User: How does a small protein grip a site that combines an exposed strand edge, nonpolar side chains and scattered charges? The target is a DUF6950 family protein from Sphingomonadales, possibly a single domain of it.

Target: MAGLVSDPVTAELRRWASEPFGLADDNCGLAVLAYVERALSTPAPAWLSVRLFGRRAARKMIRDRRAFIDASLLAMQQLGCAPTEHPLRGDVGLVDLDGSGLTACICLGNDRWAARGDRAVVIQSAEPAFAWRVPCPRP

Starting minibinder: MLLILKFPIDENKIDENGRVKIEHKGKVYYVKPYIKNGKYMVEVELNEDGEKVPDIEEAEEIFDKYYLN

Modelled complex:
Amino acid sequence: MAGLVSDPVTAELRRWASEPFGLADDNCGLAVLAYVERALSTPAPAWLSVRLFGRRAARKMIRDRRAFIDASLLAMQQLGCAPTEHPLRGDVGLVDLDGSGLTACICLGNDRWAARGDRAVVIQSAEPAFAWRVPCPRP
Amino acid sequence: MLLILKFPIDENKIDENGRVKIEHKGKVYYVKPYIKNGKYMVEVELNEDGEKVPDIEEAEEIFDKYYLN
């Protein structure tokens, strides 16, 4: 059925695939944060995205895995997303996709994780290092 | 924008030319595996028409066909 309303995960991945990866969005954390904000129907405070995942902070985190983990923990705590050991479709996490460090991802279910890259949406089977429950209320 | 799928593959699926055959909807992809953490991995690029928005549901079907966890 063409034009059927997709679940929030599919909708977000389509958004990723159709939008260019800009300088302000060359951070996988910002892409996942935007998804969480939409899924919760609650915008995060502007200071959170700028301070933790802005261009200057993102440059620092590319070289500092601990800083990226800490920023992610703080962001998830501020958004009320509890840790989970059993991620479900719609949850988020930090996943080592290519051995280049942790990447922020959306869970598709069945151990599948999606990340926004600069040229591609990447979907990969993996075990996350961290995962958080994103409650997806129905509007 | 490209849609890239990455999943592990059994070593016995690698042919004599060092490639893995992936079939989907009558199309065949021969991809070269790479090694990550001691496992053979394949990377499949989907965006066959170049002008279309990638079909996310179709990508999930390929995962279902070739890899279930």

Expert: It has to satisfy backbone hydrogen bonds, cover nonpolar surface and complement the charges all at once. Here the binder's first strand pairs with the target's Val121 to Ser125 stretch, while its helix meets target Arg14, Arg89 and Arg112. All structures and binding effects here are computed, and however plausible, none is measured. Each mutant is compared with the incumbent, the best design so far.

User: What about binder Phe7 to Tyr with Phe63 to Tyr? Phe7 grazes target Ser125, and Phe63 rests on target Arg112, Ile123 and Gln124.

Expert: Predicted binding is weaker, with no reliable pose. A hydroxyl at 63 may be costly to bury, but either mutation could be responsible.

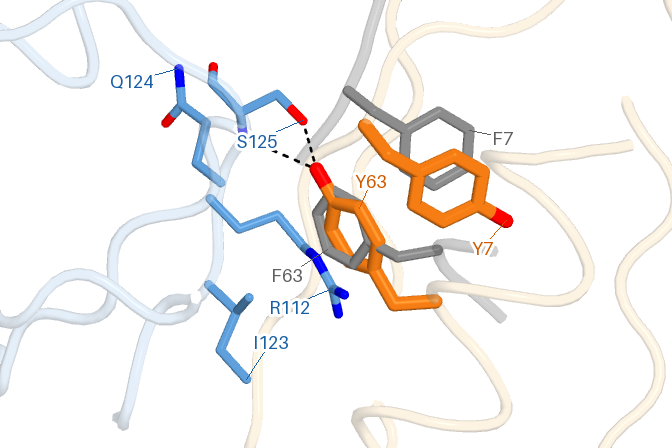
Phe63 to Tyr and Phe7 to Tyr near target Arg112, Ile123 and Ser125, with old side chains gray, new ones orange and target residues blue. Dashes in these pictures mark polar contacts in a single prediction; some don't hold up in repeat predictions, and the text doesn't count them.

User: And Met1 to Phe with Leu68 to Ile? Met1 lies against target Ala17, Arg119 and Ala120, while Leu68 brushes target Arg112.

Expert: The prediction is essentially level. Phe1 keeps those contacts and adds target Val121, while Ile68 has no lasting partner. Position 1 apparently accepts another large nonpolar group.

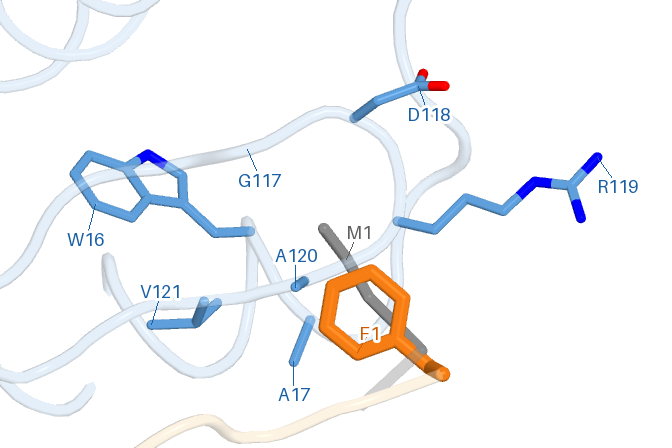
Met1 to Phe near target Ala17, Arg119, Ala120 and Val121.

User: Ile4 touches target Ala120 and pairs with the backbone of Val121 and Ile123. Asp64 forms a salt bridge with target Arg112. Suppose Ile4 goes to Phe and Asp64 to Ser?

Expert: That mutant comes out behind in the prediction, and its placement is uncertain. The ring may crowd the paired strands, and serine lacks the charge for the bridge.

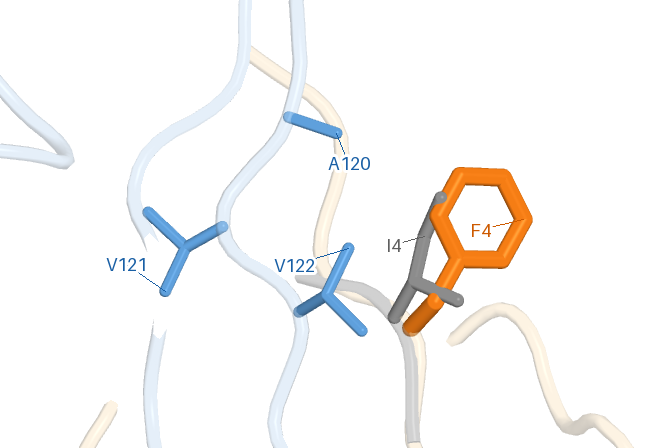
Ile4 to Phe near target Ala120, Val121 and Val122.

User: What does Lys6 to Arg do? The lysine leans on target Val122 and Gln124 and pairs with the backbone of Ile123 and Ser125.

Expert: It is predicted to bind more tightly and becomes the incumbent. Arg6 keeps the pairing and adds hydrogen bonds to target Gln124 and the backbone of Asp98. Since the charge is unchanged, the gain probably reflects the guanidinium group's reach and multiple donors.

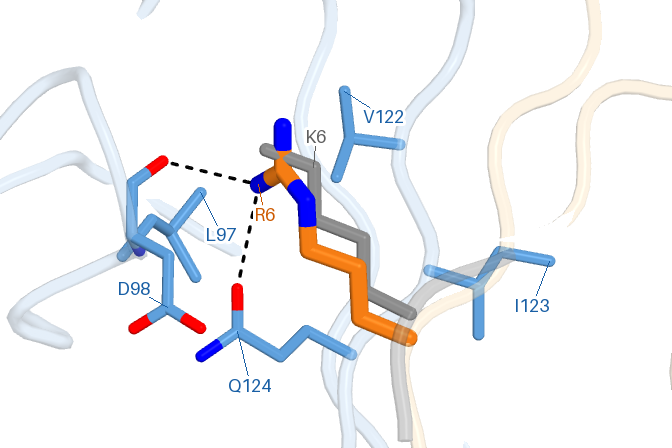
Lys6 to Arg near target Asp98, Val122 and Gln124.

User: Take Leu2 to Lys, Arg6 to Lys, Val53 to Ile and Ile56 to Leu. Leu2 pairs with target Arg119 and Val121 and covers Ala120. Val53 skims target Ala17 and Ser18, and Ile56 touches Leu13.

Expert: The modelled interaction gets weaker. Lys6 forms a salt bridge with target Asp98 but lacks arginine's side-chain hydrogen bonds. Leu56 adds target Thr10, yet the helix loses its bridges to Arg14 and Arg89. Either loss could matter.

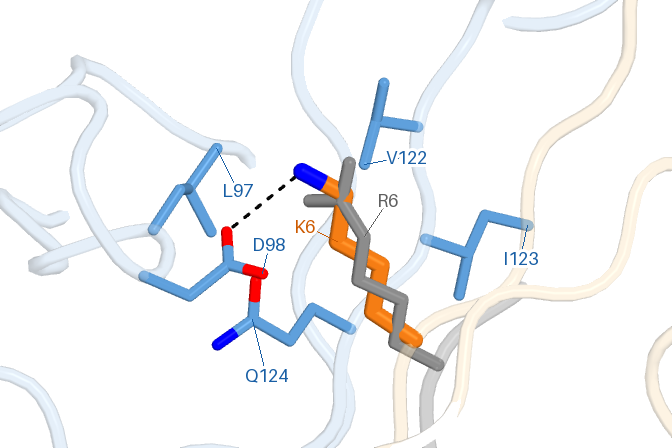
Arg6 to Lys near target Asp98, Val122 and Gln124.

User: How about Leu3 to Val, Arg6 to Ser, Tyr34 to Lys and Val53 to Leu? Leu3 covers target Val121 and Ile123, and Tyr34, like Arg6, hydrogen-bonds to target Asp98.

Expert: These are predicted to diminish binding. Val3 makes only faint contact, Leu53 reaches target Ser18, and neither Ser6 nor Lys34 holds Asp98. Loosening the grip on that target loop is a likely cause.

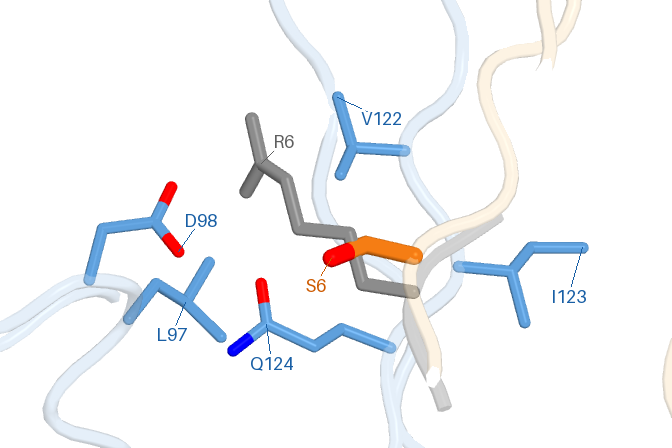
Arg6 to Ser near target Asp98 and Gln124.

User: What if Met1 goes to Ser while Leu2, Ile4 and Arg6 each go to Lys? They line the target from Arg119 to Ser125, with Ile4 now also touching Val122.

Expert: Predicted binding is far weaker, and no dependable pose emerges. Swapping so much nonpolar surface for polar groups may undermine the strand pairing.

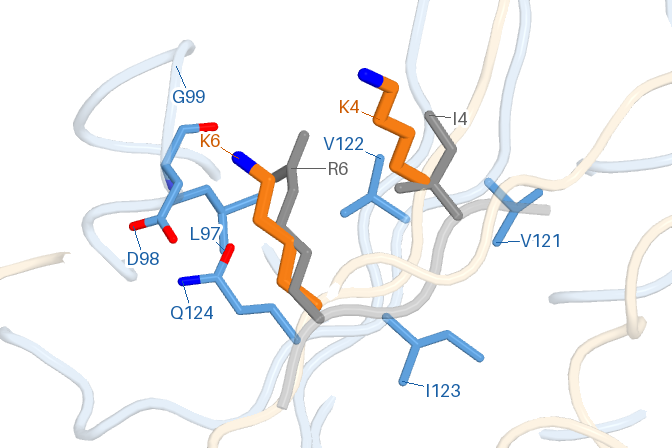
Arg6 to Lys and Ile4 to Lys, laid onto the incumbent's pose near target Asp98, Val122 and Gln124.

User: Consider Leu5 to Ile, Arg6 to Lys, Lys36 to Asn and Glu60 to Met. Leu5 touches target Ile123, Lys36 bonds to target Asp96 and bridges Asp98, and Glu60 bridges target Arg89.

Expert: This comes out far behind in the prediction. Ile5 keeps its contact, and Met60 settles against target Leu108, Arg112 and Ile123. Lys6 bridges Asp98, but the original bridges from 36 and 60 vanish, as does Tyr34's hold. The new packing seemingly cannot repay those polar losses.

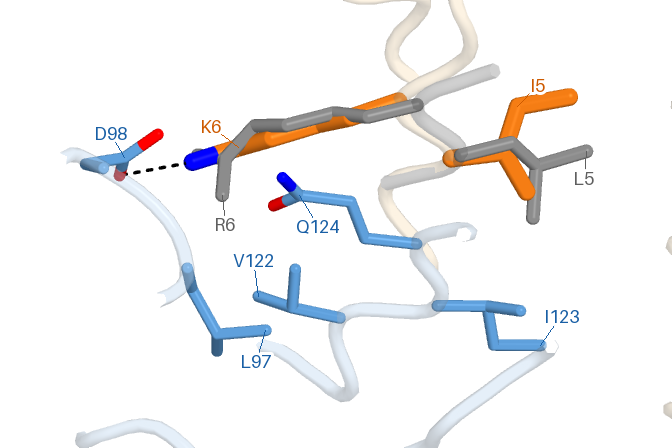
Arg6 to Lys and Leu5 to Ile near target Asp98, Ile123 and Gln124.

User: And Ile4 to Pro, Lys36 to Arg, Glu57 to Tyr and Glu60 to Met? Ile4 sits mid-strand, and the others bridge target Asp98, Arg14 and Arg89, respectively.

Expert: The mutant is predicted to bind much more weakly, without a credible pose. Proline has no amide hydrogen for strand pairing, and removing both acids may compound the damage.

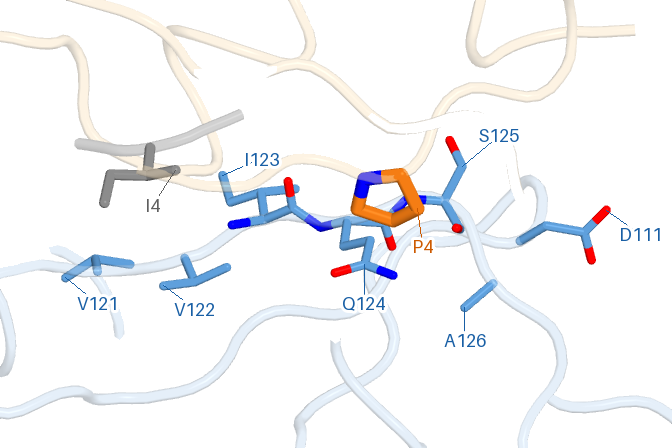
Ile4 to Pro, laid onto the incumbent's pose near target Val121, Val122 and Ile123.

User: What of Met1 to Arg, Ile4 to Ala, Phe7 to Tyr and Tyr67 to Met? Met1 and Ile4 share target Ala120, while both rings graze target Ser125.

Expert: The modelled interaction gets much weaker. Arg1 only brushes target Arg119, Ala4 retains just its backbone bonds, and Leu2 leaves Ala120. Tyr7 and Met67 stay marginal. This suggests that pairing needs nonpolar packing around it.

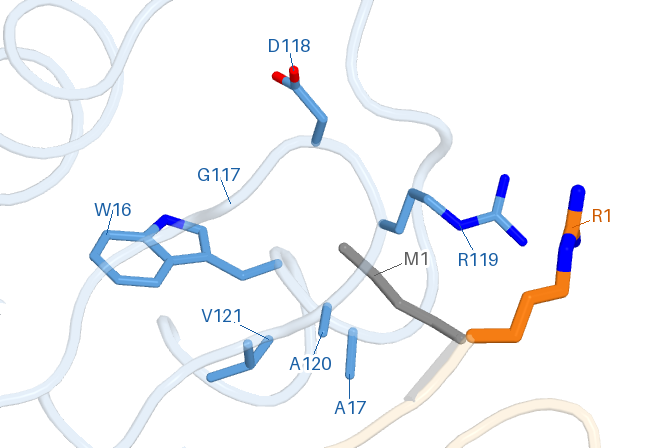
Met1 to Arg near target Ala17, Arg119 and Ala120.

User: Ile4 and Arg6 both pair with target Ile123. What follows from Ile4 to Thr with Arg6 to Pro?

Expert: Predicted binding is far weaker, with no trustworthy placement. Proline probably interrupts the pairing, and threonine offers less nonpolar surface.

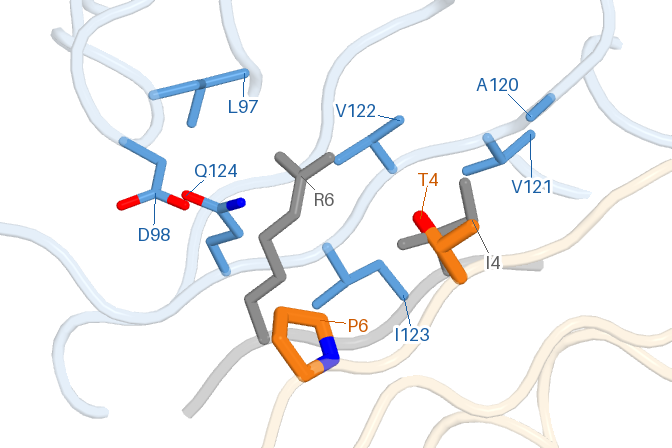
Arg6 to Pro and Ile4 to Thr near target Asp98, Val122 and Ile123.

User: And Leu5 to Arg with Arg6 to His, where Leu5 covers target Ile123 and Arg6 reaches target Asp98?

Expert: They are predicted to diminish binding greatly, and the pose is unresolved. Arg5 would put charge against a nonpolar side chain, and histidine may be too short to replace Arg6.

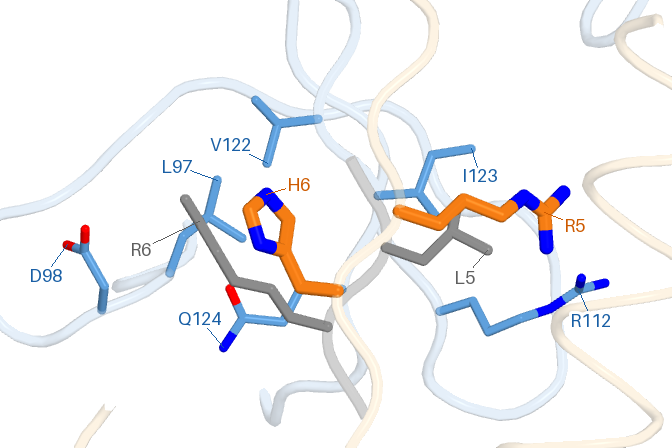
Arg6 to His and Leu5 to Arg near target Asp98, Arg112 and Ile123.

User: How does Arg6 to Pro fare with Asp64 to Lys? Those residues hold the target's strand and its Arg112, respectively.

Expert: It comes out far behind in the prediction, with no convincing pose. Besides proline's likely disruption, Lys64 would face a like charge.

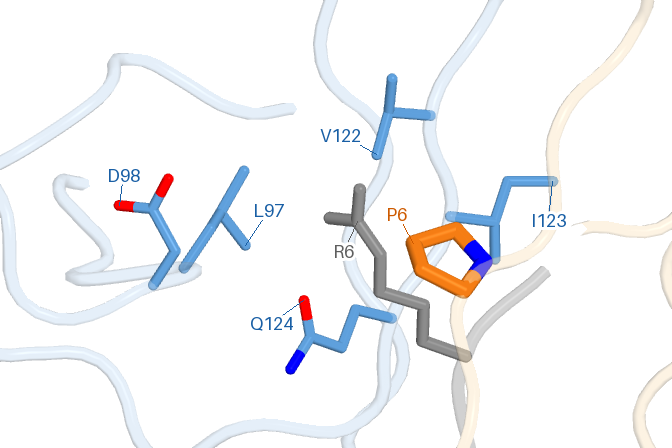
Arg6 to Pro near target Asp98, Ile123 and Gln124.

User: What about Leu3 to Ile with Tyr67 to Glu? Leu3 covers target Val121 and Ile123, while Tyr67 skims target Asn110, Asp111, Arg112 and Ser125.

Expert: This mutant is predicted to bind much more tightly and takes over as incumbent. Glu67 bridges target Arg112 and hydrogen-bonds to Ser125, whereas Ile3 touches only lightly. The acid is the likelier contributor, though neither mutation is tested alone.

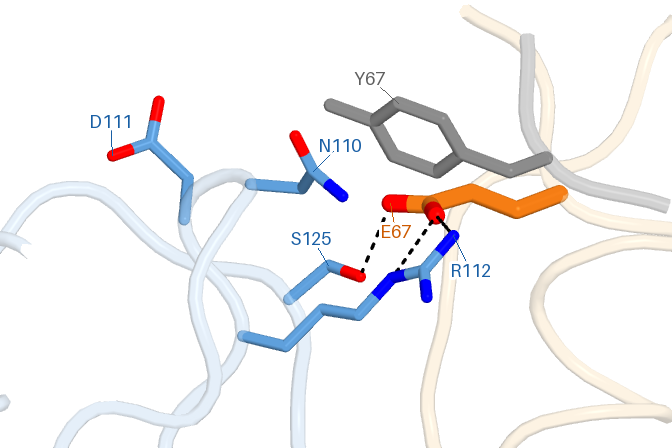
Tyr67 to Glu near target Arg112 and Ser125.

User: And Leu2 to Lys by itself? Leu2 still covers target Ala120 and pairs with Arg119 and Val121.

Expert: Predicted binding is about the same, so the incumbent stays. Lys2 loses the Arg119 bond but keeps the other contacts, suggesting that this side chain matters little.

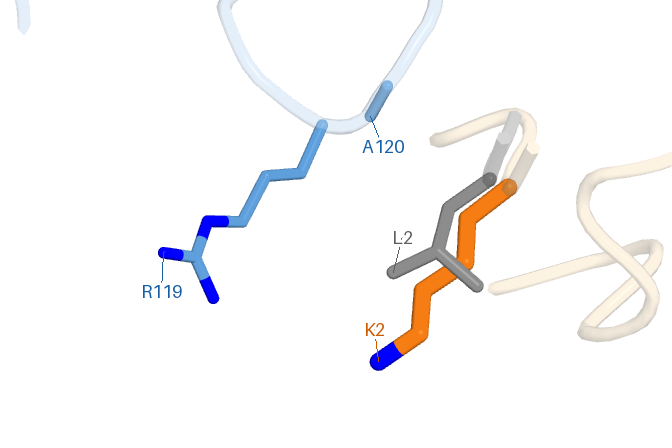
Leu2 to Lys near target Arg119 and Ala120.

User: Suppose Leu2 goes to Val, Tyr30 to Arg, Val53 to Pro and Glu57 to Gln? Leu2 is on the paired strand, Tyr30 has no steady partner, Val53 grazes target Ala17, and Glu57 bridges target Arg14.

Expert: Together they are predicted to boost binding, giving a new incumbent. Val2 keeps target Ala120 and Val121, Pro53 rests on Ser18, Gln57 hydrogen-bonds to Arg14, and Ile3 settles onto Ile123. Arg30 stays off the interface. Proline may steady its loop, but the credit cannot be divided.

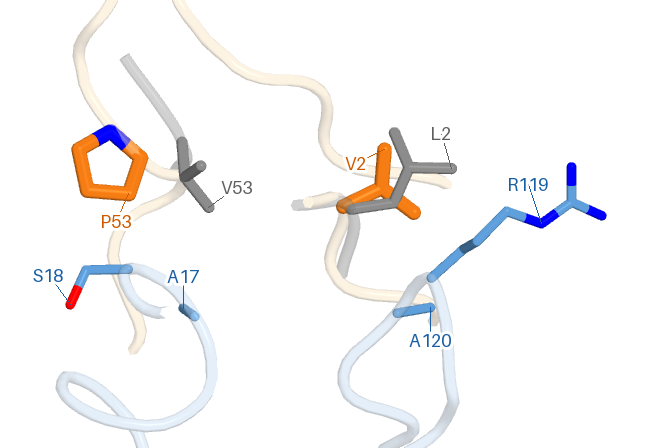
Leu2 to Val and Val53 to Pro near target Ser18 and Ala120.

User: What does Ile3 to Val do to that contact with target Ile123?

Expert: The prediction hardly moves, and the incumbent stands. Val3 still touches Ile123, so the extra carbon seems dispensable.

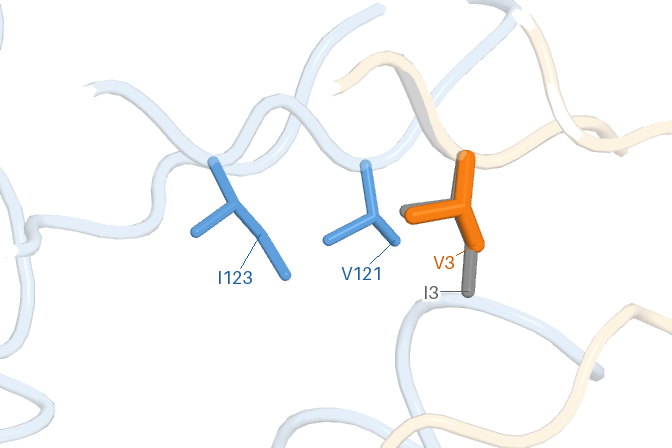
Ile3 to Val near target Val121 and Ile123.

User: And Ile4 to Met, where isoleucine contacts target Ala120 and Val122?

Expert: The modelled interaction is about as strong, so Ile4 stays. Met4 gives up Ala120 but keeps Val122 and the backbone pairing. A flexible nonpolar chain appears sufficient.

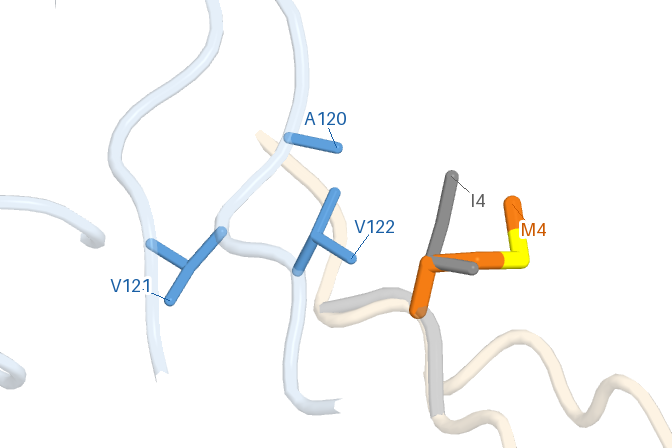
Ile4 to Met near target Ala120, Val121 and Val122.

User: Which design is best overall?

Expert: The one carrying Val2, Ile3, Arg6, Arg30, Pro53, Gln57 and Glu67. It is predicted to bind much more tightly than the start, with a confidently modelled interface.

Final sequence: MVIILRFPIDENKIDENGRVKIEHKGKVYRVKPYIKNGKYMVEVELNEDGEKPPDIQEAEEIFDKYELN

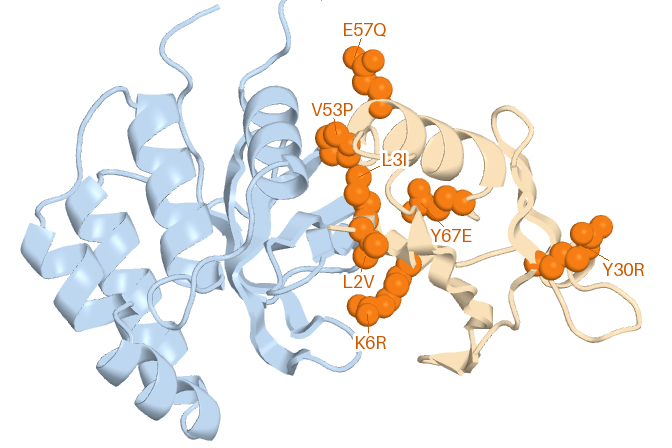
The final complex, with the target pale blue, the binder pale orange and side chains that differ from the start as orange spheres.

User: So what does this target want from a binder?

Expert: The predictions favor an unbroken strand paired with target Val121 to Ser125, with a large nonpolar residue at binder position 1 and aliphatic ones at 3, 4 and 5. Position 2 is more forgiving. Arg6 has the clearest individual support, joining Tyr34 and Lys36 around target Asp98.

Elsewhere they favor binder Ile56 against target Leu13, Phe63 against Ile123, and polar partners for the target's arginines: Asp55 and Gln57 for Arg14, Glu60 for Arg89, and Asp64 and Glu67 for Arg112. They disfavor proline in the paired strand, small or charged residues in its nonpolar middle, and removing the acids at 60 and 64, though these warnings all come from combined mutations.